# Shaping an antibody interface against TsaE

The target is the tRNA threonylcarbamoyladenosine biosynthesis protein TsaE from Nautiliaceae: MRIEVNSLEDLNKVTECIKKSGKNIVILSGTLGSGKTTLVKEFVKNEGLNDTVTSPTFAIQNIYADTVYHYDLYNKGSGEFLALGMLEELEKDGWHFLEWGEGLEEVLKTYGLDYLKIKITIDGNKRVYECLN

The starting binder is an antibody Fv: VH: EVQLVESGGGLVQPGGSLRLSCAASGFTFSSYGQNWVRQAPGKGLEWVGQILKFKKDDTTHYAESVKGRFTISRDDSKNSLYLQMNSLKTEDTAVYYCARTQSRFSLNIEYWGQGTTVTVSS VL: DIVMTQTPLSLSVTPGQPASISCKSSQSIPPDYAKLAINWVLQKPGQSPQRLIYELSKRASGVPDRFSGSGSGTDFTLKISRVEAEDVGVYYCMQGLLTATFGQGTKLEIK

The two are predicted to dock like this:
């Protein structure tokens, strides 16, 4: 499903796609500044949470109200994520958002860990979100 | 003390079926990946497949050579691992080892059983 | 699947001398993945296999410090600084990230 996002109201279509997917592990793919963290912010807000959302670019993970788990693999990468035993964290109830998580796709598929991929591209002044099952 | 004891090996004809068991003790069974590894006579080691628990479900994956013929299962209440082998071929003749990984999401085998011998021959 | 190729396949060593076993992977393995997934396994005569080296360079419990593992990219090495009679057996390298594949084995004998 392809969603052109020009407003927060459009972004809510993406958060609904996530909820309807039946998958609680979400890989966010897109260039730096494409809107990955903004999507997590809107999702946290829509869950009724007041947590301040920032990308954990240098941390292992950020946790919002014990219900949303947020990861950024830009600096540490997939190998370090695995070395720290973080696959076990994905079992925790709640939503798991992995920014820059493409390097984990083969690992997740191998272990049968279902995930949703959201691909974010910039097309002129627009952000296009693709929900890729 | 970690122990893995295989059983159920024997002589079987090509096209036949056999079920292997592995009794495990000395650790929390569901906390680790459980594996089968085989060794044909005079040959090296070959990984057969793995079962592990993710949340409440079992997840399995297999070597290409056995996909569709072999099924790994387990019974956590009995601390037992199983290998159901169907459509057996002569090239399946081997010693079969039960093997436990160092953690659930790992293929780094920490403990090996003593093995049980399967012979597939007319 | 990643193919692991060992050399030599057979090695005869005078006690007290060093030994070195090479293992080459069919694909380059990134450093962080090699630190997770490269193992060495020893099978002594008449015995089950046993863990020797795990996570590229870590010795298993009870393994003497004369054994060491190293490597990067496609090239991985097991070294024994001083071979002893108890070291006889077949040594297998193994990669175990997504699937497990073993090398062909290197038989170590004492001269």
């Amino acid at each position: 499903m392809r969603i052109e996002v020009n407003s927060l109201e459009d972004l809510n279509k993406v958060t609904e796609c996530i909820k309807k997917s039946g998958k609680n592990i979400v890989i966010l793919s897109g260039t730096l500044g494409s809107g990955k963290t903004t999507l997590v912010k809107e999702f946290v807000k829509n869950e009724g949470l007041n947590d301040t959302v920032t990308s954990p670019t240098f941390a292992i993970q950020n946790i919002y109200a014990d219900t949303v788990y947020h990861y950024d693999l830009y600096n540490k990468g997939s190998g370090e994520f695995l070395a720290l035993g973080m696959l076990e964290e994905l079992e925790k109830d709640g939503w798991h958002f992995l920014e820059w998580g493409e390097g984990l796709e083969e690992v997740l598929k191998t272990y049968g860990l279902d995930y949703l991929k959201i691909k974010i591209t910039i097309d002129g002044n627009k952000r296009v979100y693709e929900c890729l099952n | 003390e970690v122990q893995l004891v295989e059983s159920g090996g024997g002589l079987v004809q090509p096209g036949g079926s056999l079920r292997l068991s592995c009794a495990a003790s000395g650790f929390t069974f569901s906390s680790y990946g459980q594996n089968w590894v085989r060794q044909a006579p005079g040959k090296g080691l070959e990984w057969v497949g793995q079962i592990l628990k993710f949340k409440k479900d079992d997840t399995t994956h297999y070597a290409e050579s056995v996909k569709g013929r072999f099924t790994i299962s387990r019974d956590d209440s009995k601390n037992s691992l199983y290998l159901q082998m169907n459509s057996l071929k002569t090239e399946d003749t081997a010693v079969y080892y039960c093997a436990r990984t160092q953690s659930r999401f790992s293929l780094n085998i920490e403990y090996w059983g003593q093995g049980t011998t399967v012979t597939v021959s007319s | 699947d990643i193919v692991m190729t060992q050399t030599p396949l057979s090695l005869s060593v005078t006690p007290g001398q060093p030994a070195s076993i090479s293992c080459k992977s069919s694909q380059s393995i990134p450093p962080d993945y090699a630190k997770l997934a490269i193992n060495w396994v020893l099978q002594k005569p008449g015995q089950s296999p046993q863990r020797l080296i795990y996570e590229l360079s870590k010795r298993a419990s009870g393994v003497p410090d004369r054994f060491s593992g190293s490597g990067s990219g496609t090239d991985f090495t097991l070294k024994i600084s001083r071979v002893e009679a108890e070291d006889v057996g077949v040594y297998y390298c193994m990669q175990g990230l997504l699937t497990a594949t073993f090398g062909q084995g290197t038989k170590l004998e004492i001269k």

The site combines a largely helical stretch of the target, from Ser78 to Glu91, with another from Gly103 to Tyr111 and the adjoining loops. It offers hydrophobic side chains, acidic groups and exposed backbone. Residues are numbered sequentially along each chain, without an antibody numbering scheme.

All structures and outcomes here are computed predictions, and binding has not been measured. Each round is compared with the best design so far, called the reference.

## CDR-H2, CDR-H3 and CDR-L1 across the site

Round 1 pairs heavy-chain F54N with light-chain L36Q. Phe54, in CDR-H2, rests against target Leu90, Glu91 and Leu113, while Leu36, in CDR-L1, touches target Leu82 and Ala83. The modelled interface improves, and both replacements enter the reference.

Light-chain Gln36 keeps the same partners, whereas heavy-chain Asn54 hydrogen-bonds to the backbone of target Tyr111 and Gly112. Nearby, heavy-chain Lys55 gains a hydrogen bond to the target's Glu91 backbone and a salt bridge to its Asp93, and heavy-chain Lys56 pairs with target Asp114. This polar network may explain the gain, although this round cannot separate the replacements.

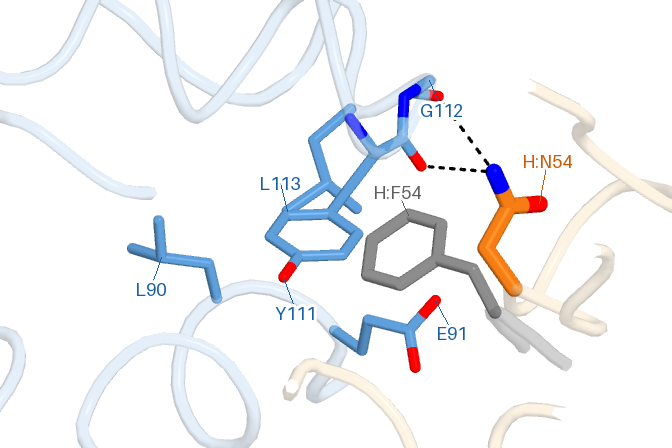
Heavy-chain F54N, with the old side chain gray, the new one orange, and target Leu90, Glu91, Tyr111, Gly112 and Leu113 blue. These views use one predicted model apiece and draw its polar contacts as dashes; the text counts only contacts that most of the models share.

Round 2 makes heavy-chain S106V in CDR-H3, where the serine only grazes target Tyr111. The variant is far less likely to bind, by the model, and serine stays. No reliable bound arrangement emerges, so the contacts offer no explanation; the branched valine may simply need too much room.

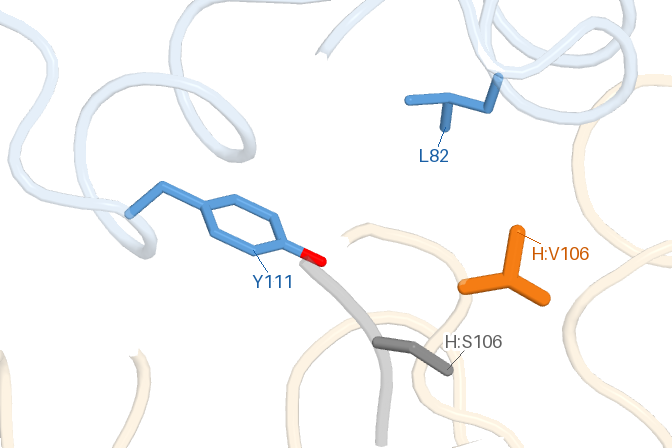
Heavy-chain S106V beside target Leu82 and Tyr111.

Round 3 introduces light-chain Q36V, replacing the glutamine that lies against target Leu82 and Ala83. This is expected to enhance affinity, and valine is carried forward. It touches the same residues, so the likely advantage is chemical: a compact hydrocarbon suits this nonpolar patch better than a flexible amide.

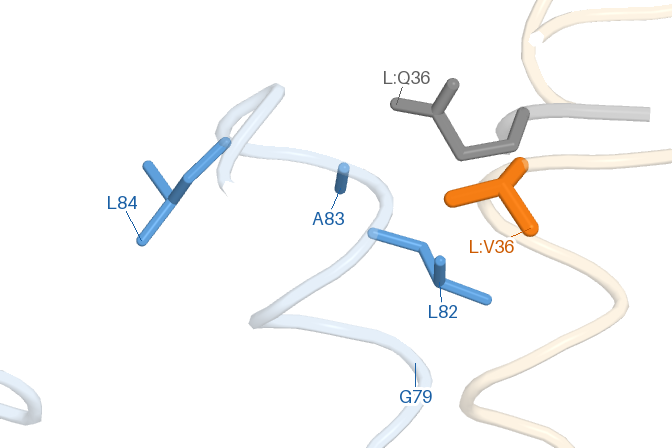
Light-chain Q36V with target Gly79, Leu82, Ala83 and Leu84.

Round 4 applies heavy-chain N54F to the asparagine bonded to the backbone of target Tyr111 and Gly112. The modelled interface deteriorates sharply, so asparagine remains. Phenylalanine recovers its contacts with target Leu90, Glu91 and Leu113, but its ring cannot make the amide's hydrogen bonds, and heavy-chain Lys55 and Lys56 lose what they gained in round 1. This isolated reversal suggests that asparagine both anchors the loop and lets its neighbours reach their partners.

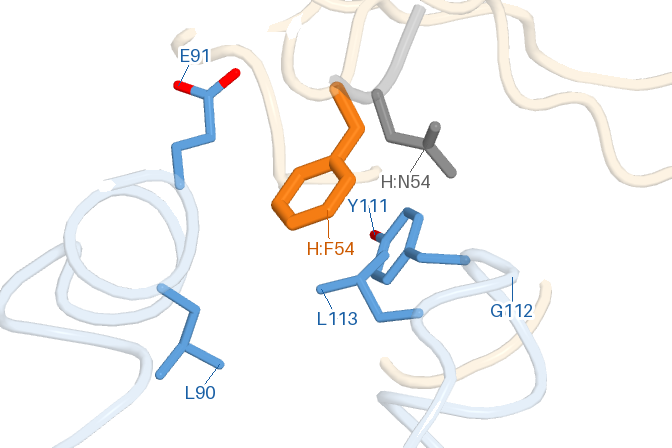
Heavy-chain N54F among target Leu90, Glu91, Tyr111, Gly112 and Leu113.

Round 5 combines heavy-chain L52Y with light-chain Y33F. Leu52, in CDR-H2, leans on target Tyr111; Tyr33, in CDR-L1, touches target Ser78 and Leu82 and hydrogen-bonds to the target's Gly103 backbone. The result is expected to be a much weaker binder, and neither replacement is kept.

Heavy-chain Tyr52 still meets target Tyr111 and adds hydrogen bonds to the backbone there and at Thr110. Heavy-chain His61 also bonds to the target's Thr110 backbone, but heavy-chain Thr59 loses contact with target Tyr111. Light-chain Phe33, lacking a hydroxyl, keeps its packing but forfeits the hydrogen bond. Either that loss or the extra bulk in CDR-H2 could be responsible.

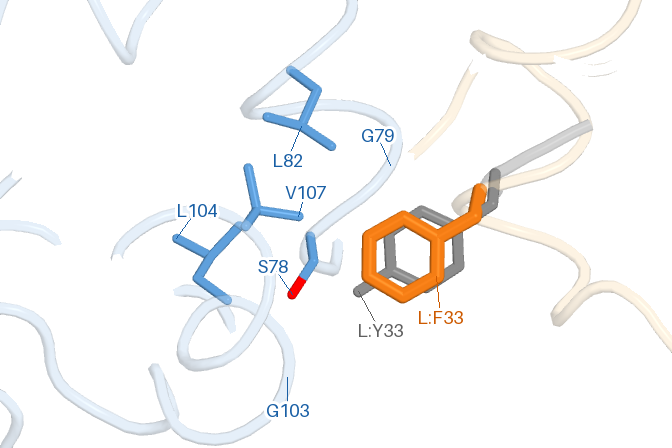
Light-chain Y33F with target Ser78, Gly79, Leu82, Gly103, Leu104 and Val107.

Round 6 reverses a charge with heavy-chain K55D. The lysine lies against target Glu91, hydrogen-bonds with it and forms a salt bridge to target Asp93. The replacement is expected to reduce affinity greatly, and the reference stands. Aspartate retains the bond made by its own backbone, but loses the salt bridge and the bond to the target's Glu91 backbone. Its negative charge also sits near that glutamate, probably adding repulsion.

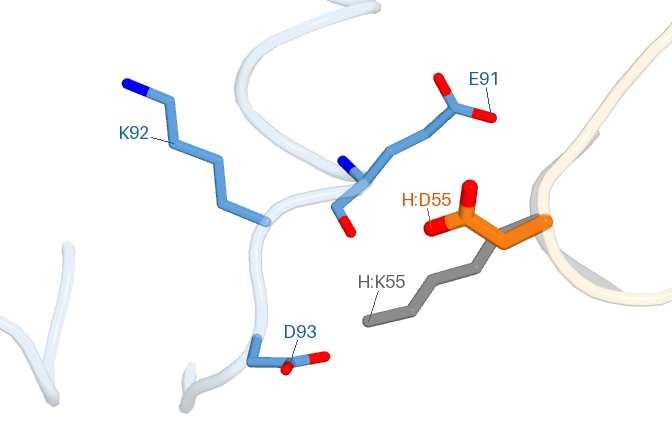
Heavy-chain K55D near target Glu91, Lys92 and Asp93.

Round 7 makes light-chain V36I, enlarging the valine that touches target Leu82 and Ala83. Predicted affinity is essentially unchanged, and valine stays. Isoleucine meets the same residues, suggesting that the patch accepts either β-branched hydrophobic side chain and gains little from the extra carbon.

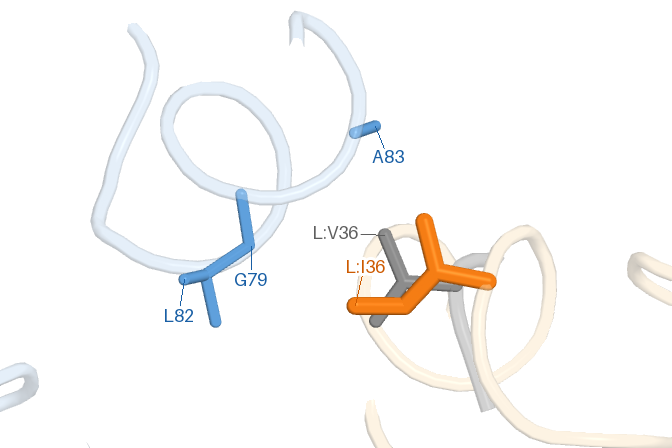
Light-chain V36I against target Gly79, Leu82 and Ala83.

## CDR-H3 and the surface around target Glu88 and Glu91

Round 8 introduces heavy-chain F105L. The phenylalanine nestles among target Leu87, Glu88, Glu91, Tyr111 and Leu113. By the model, binding becomes far less likely, so the ring is retained. Leucine no longer reaches target Glu91 or Leu113, and heavy-chain Thr59 leaves target Tyr111, although heavy-chain His61 gains a hydrogen bond to the target's Thr110 backbone. Hydrophobicity alone appears insufficient without the ring's breadth.

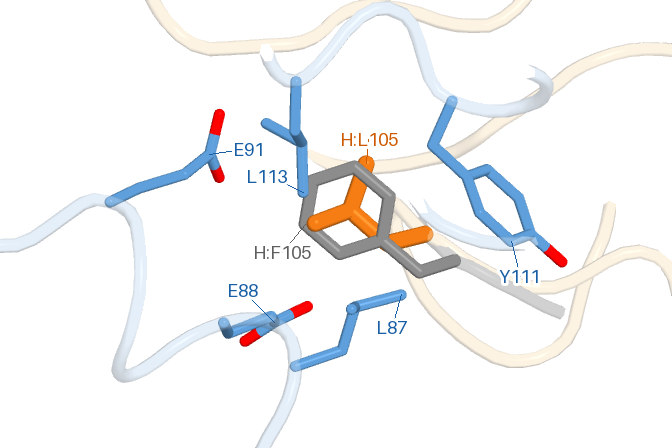
Heavy-chain F105L among target Leu87, Glu88, Glu91, Tyr111 and Leu113.

Round 9 makes heavy-chain R104Y, replacing an arginine that forms a salt bridge with target Glu91. A much weaker binder is expected, and the reference is unchanged. The model cannot place the variant with confidence, but losing a positive charge beside an acidic surface is a plausible cause.

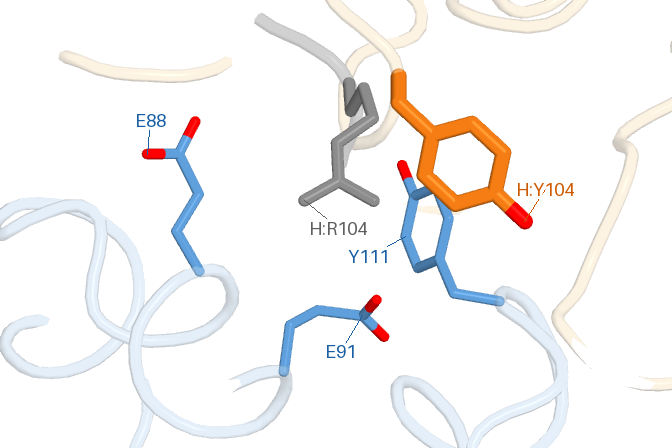
Heavy-chain R104Y with target Glu88, Glu91 and Tyr111.

Round 10 joins heavy-chain F105H to light-chain V36L. The phenylalanine occupies the target pocket around Leu87 and Tyr111, and the valine touches target Leu82 and Ala83. The modelled interface deteriorates severely, and both replacements are dropped. There is no dependable structure to inspect. A smaller, more polar ring may suit the pocket poorly, but the light-chain leucine could also contribute.

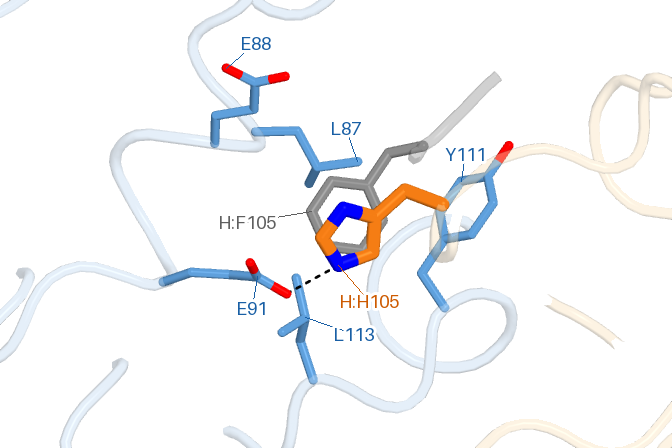
Heavy-chain F105H with target Leu87, Glu88, Glu91, Tyr111 and Leu113.

Round 11 applies heavy-chain R104S to the arginine paired with target Glu91. This is expected to reduce affinity steeply, and arginine stays. The bound geometry is again uncertain. Since small serine and bulky tyrosine both fare badly, the missing charge is a likelier explanation than size alone.

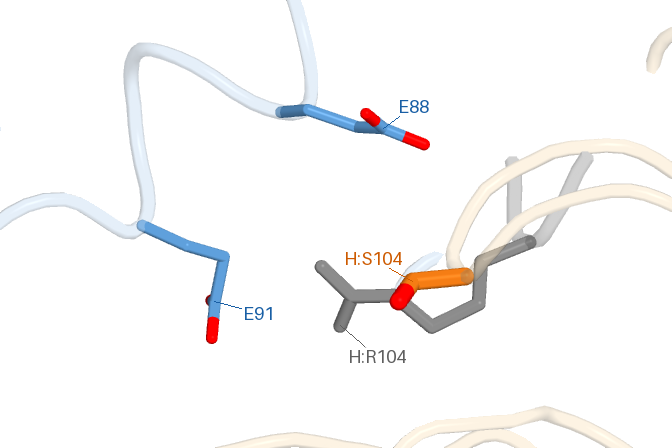
Heavy-chain R104S beside target Glu88 and Glu91.

Round 12 combines heavy-chain S103I and R104K. The serine only brushes target Glu88, while the arginine pairs with target Glu91. The variant is expected to be a stronger binder and becomes the reference.

Heavy-chain Lys104 preserves the salt bridge and also lies against target Glu88, while heavy-chain Ile103 lightly touches target Leu82, Ala83, Gly85 and Glu88. Light-chain Asp32 gains hydrogen bonds to the backbone of target Ser78 and Gly79. The pair may improve the fit while conserving charge, but neither replacement can be credited alone.

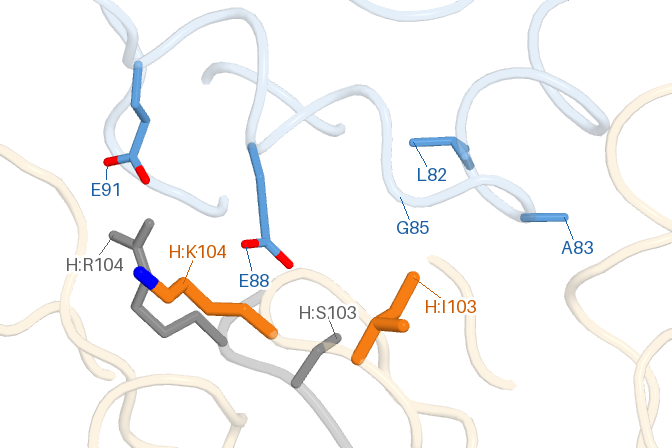
Heavy-chain S103I and R104K with target Leu82, Ala83, Gly85, Glu88 and Glu91.

Round 13 makes heavy-chain K104N, replacing the lysine that contacts target Glu88 and Glu91. The design is less likely to bind, by the model, so lysine is kept. Asparagine only skims target Glu88 and makes no salt bridge. The backbone of heavy-chain Phe105 gains a hydrogen bond to target Glu88, while light-chain Asp32 loses its bond to target Gly79. Once more, positive charge appears to matter.

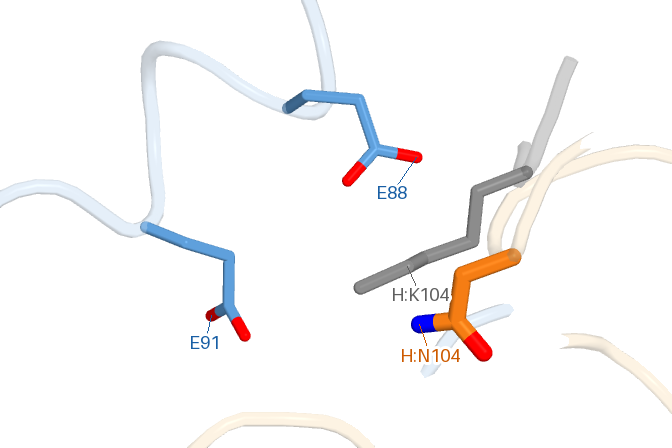
Heavy-chain K104N near target Glu88 and Glu91.

Round 14 introduces heavy-chain F105M at the ring enclosed by target Leu87, Glu88, Glu91, Tyr111 and Leu113. Expected affinity falls greatly, and phenylalanine remains. No trustworthy placement is found, but flexible methionine probably cannot fill the space as a rigid, flat ring does.

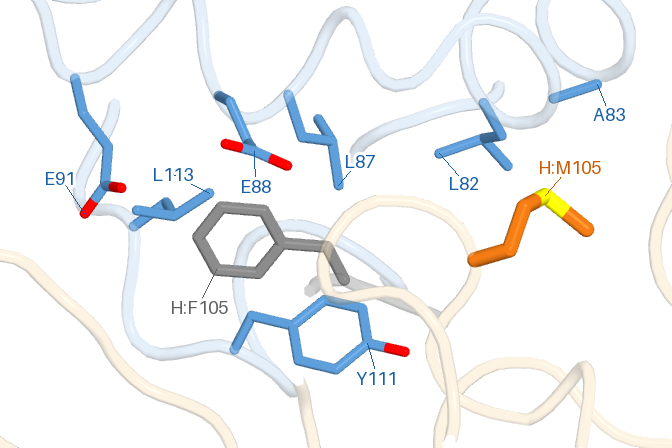
Heavy-chain F105M, laid onto the earlier design's pose, with target Leu87, Glu88, Glu91, Tyr111 and Leu113.

## CDR-L3 and the helix around target Val107

Round 15 makes light-chain L97Y in CDR-L3, where leucine has only glancing contact with target Leu82, Val107 and Tyr111. The modelled interface improves, and tyrosine is adopted. It merely grazes target Glu106 and Val107, so its own contacts do not explain the result. The benefit may be indirect: heavy-chain Ile103 now settles against target Ala83 and light-chain Tyr33 against target Val107, although light-chain Asp32 loses its bond to target Gly79.

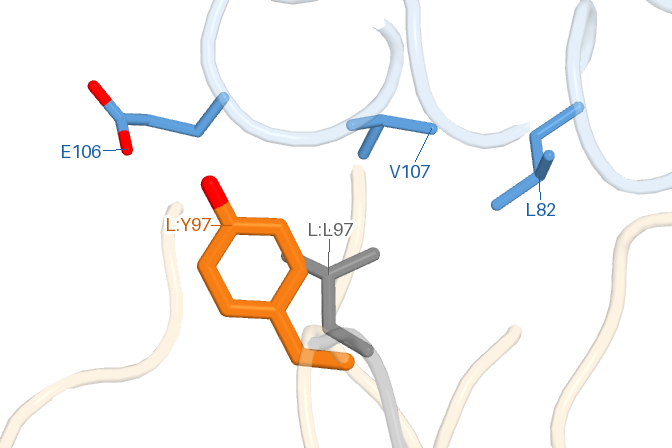
Light-chain L97Y beside target Leu82, Glu106 and Val107.

## The interface as a whole

The best design overall is: VH: EVQLVESGGGLVQPGGSLRLSCAASGFTFSSYGQNWVRQAPGKGLEWVGQILKNKKDDTTHYAESVKGRFTISRDDSKNSLYLQMNSLKTEDTAVYYCARTQIKFSLNIEYWGQGTTVTVSS VL: DIVMTQTPLSLSVTPGQPASISCKSSQSIPPDYAKVAINWVLQKPGQSPQRLIYELSKRASGVPDRFSGSGSGTDFTLKISRVEAEDVGVYYCMQGYLTATFGQGTKLEIK

It differs from the start by heavy-chain F54N, S103I and R104K and light-chain L36V and L97Y. Its interface is confidently modelled, and it is expected to be a much stronger binder than the starting Fv.

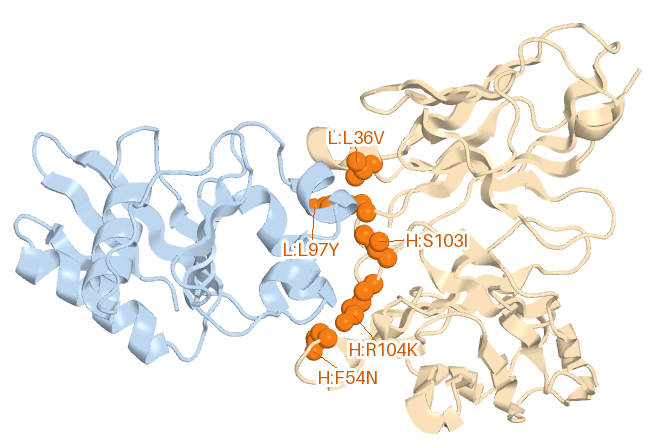
The final complex, with the target pale blue, the binder pale orange and side chains that differ from the start as orange spheres.

The predictions favor a hydrophobic centre, with heavy-chain Phe105 between target Leu87, Tyr111 and Leu113, and heavy-chain Leu52, Thr59 and His61 gathered around the same tyrosine. Beside it, they favor heavy-chain Asn54 for bonding to the target backbone, and positive side chains at heavy-chain positions 55, 56 and 104, facing target Asp93, Asp114 and Glu91 respectively.

On the light chain, they favor valine or isoleucine at position 36 and tyrosine at 97. The best design also retains light-chain Asp32 and Tyr33, which bond to the target backbone, and Leu98, which rests against target Glu106 and Val107.

The choices to avoid, by the model, are clearest on the heavy chain: phenylalanine at 54, an acidic residue at 55, a neutral residue at 104, leucine or methionine at 105, and valine in place of the small serine at 106.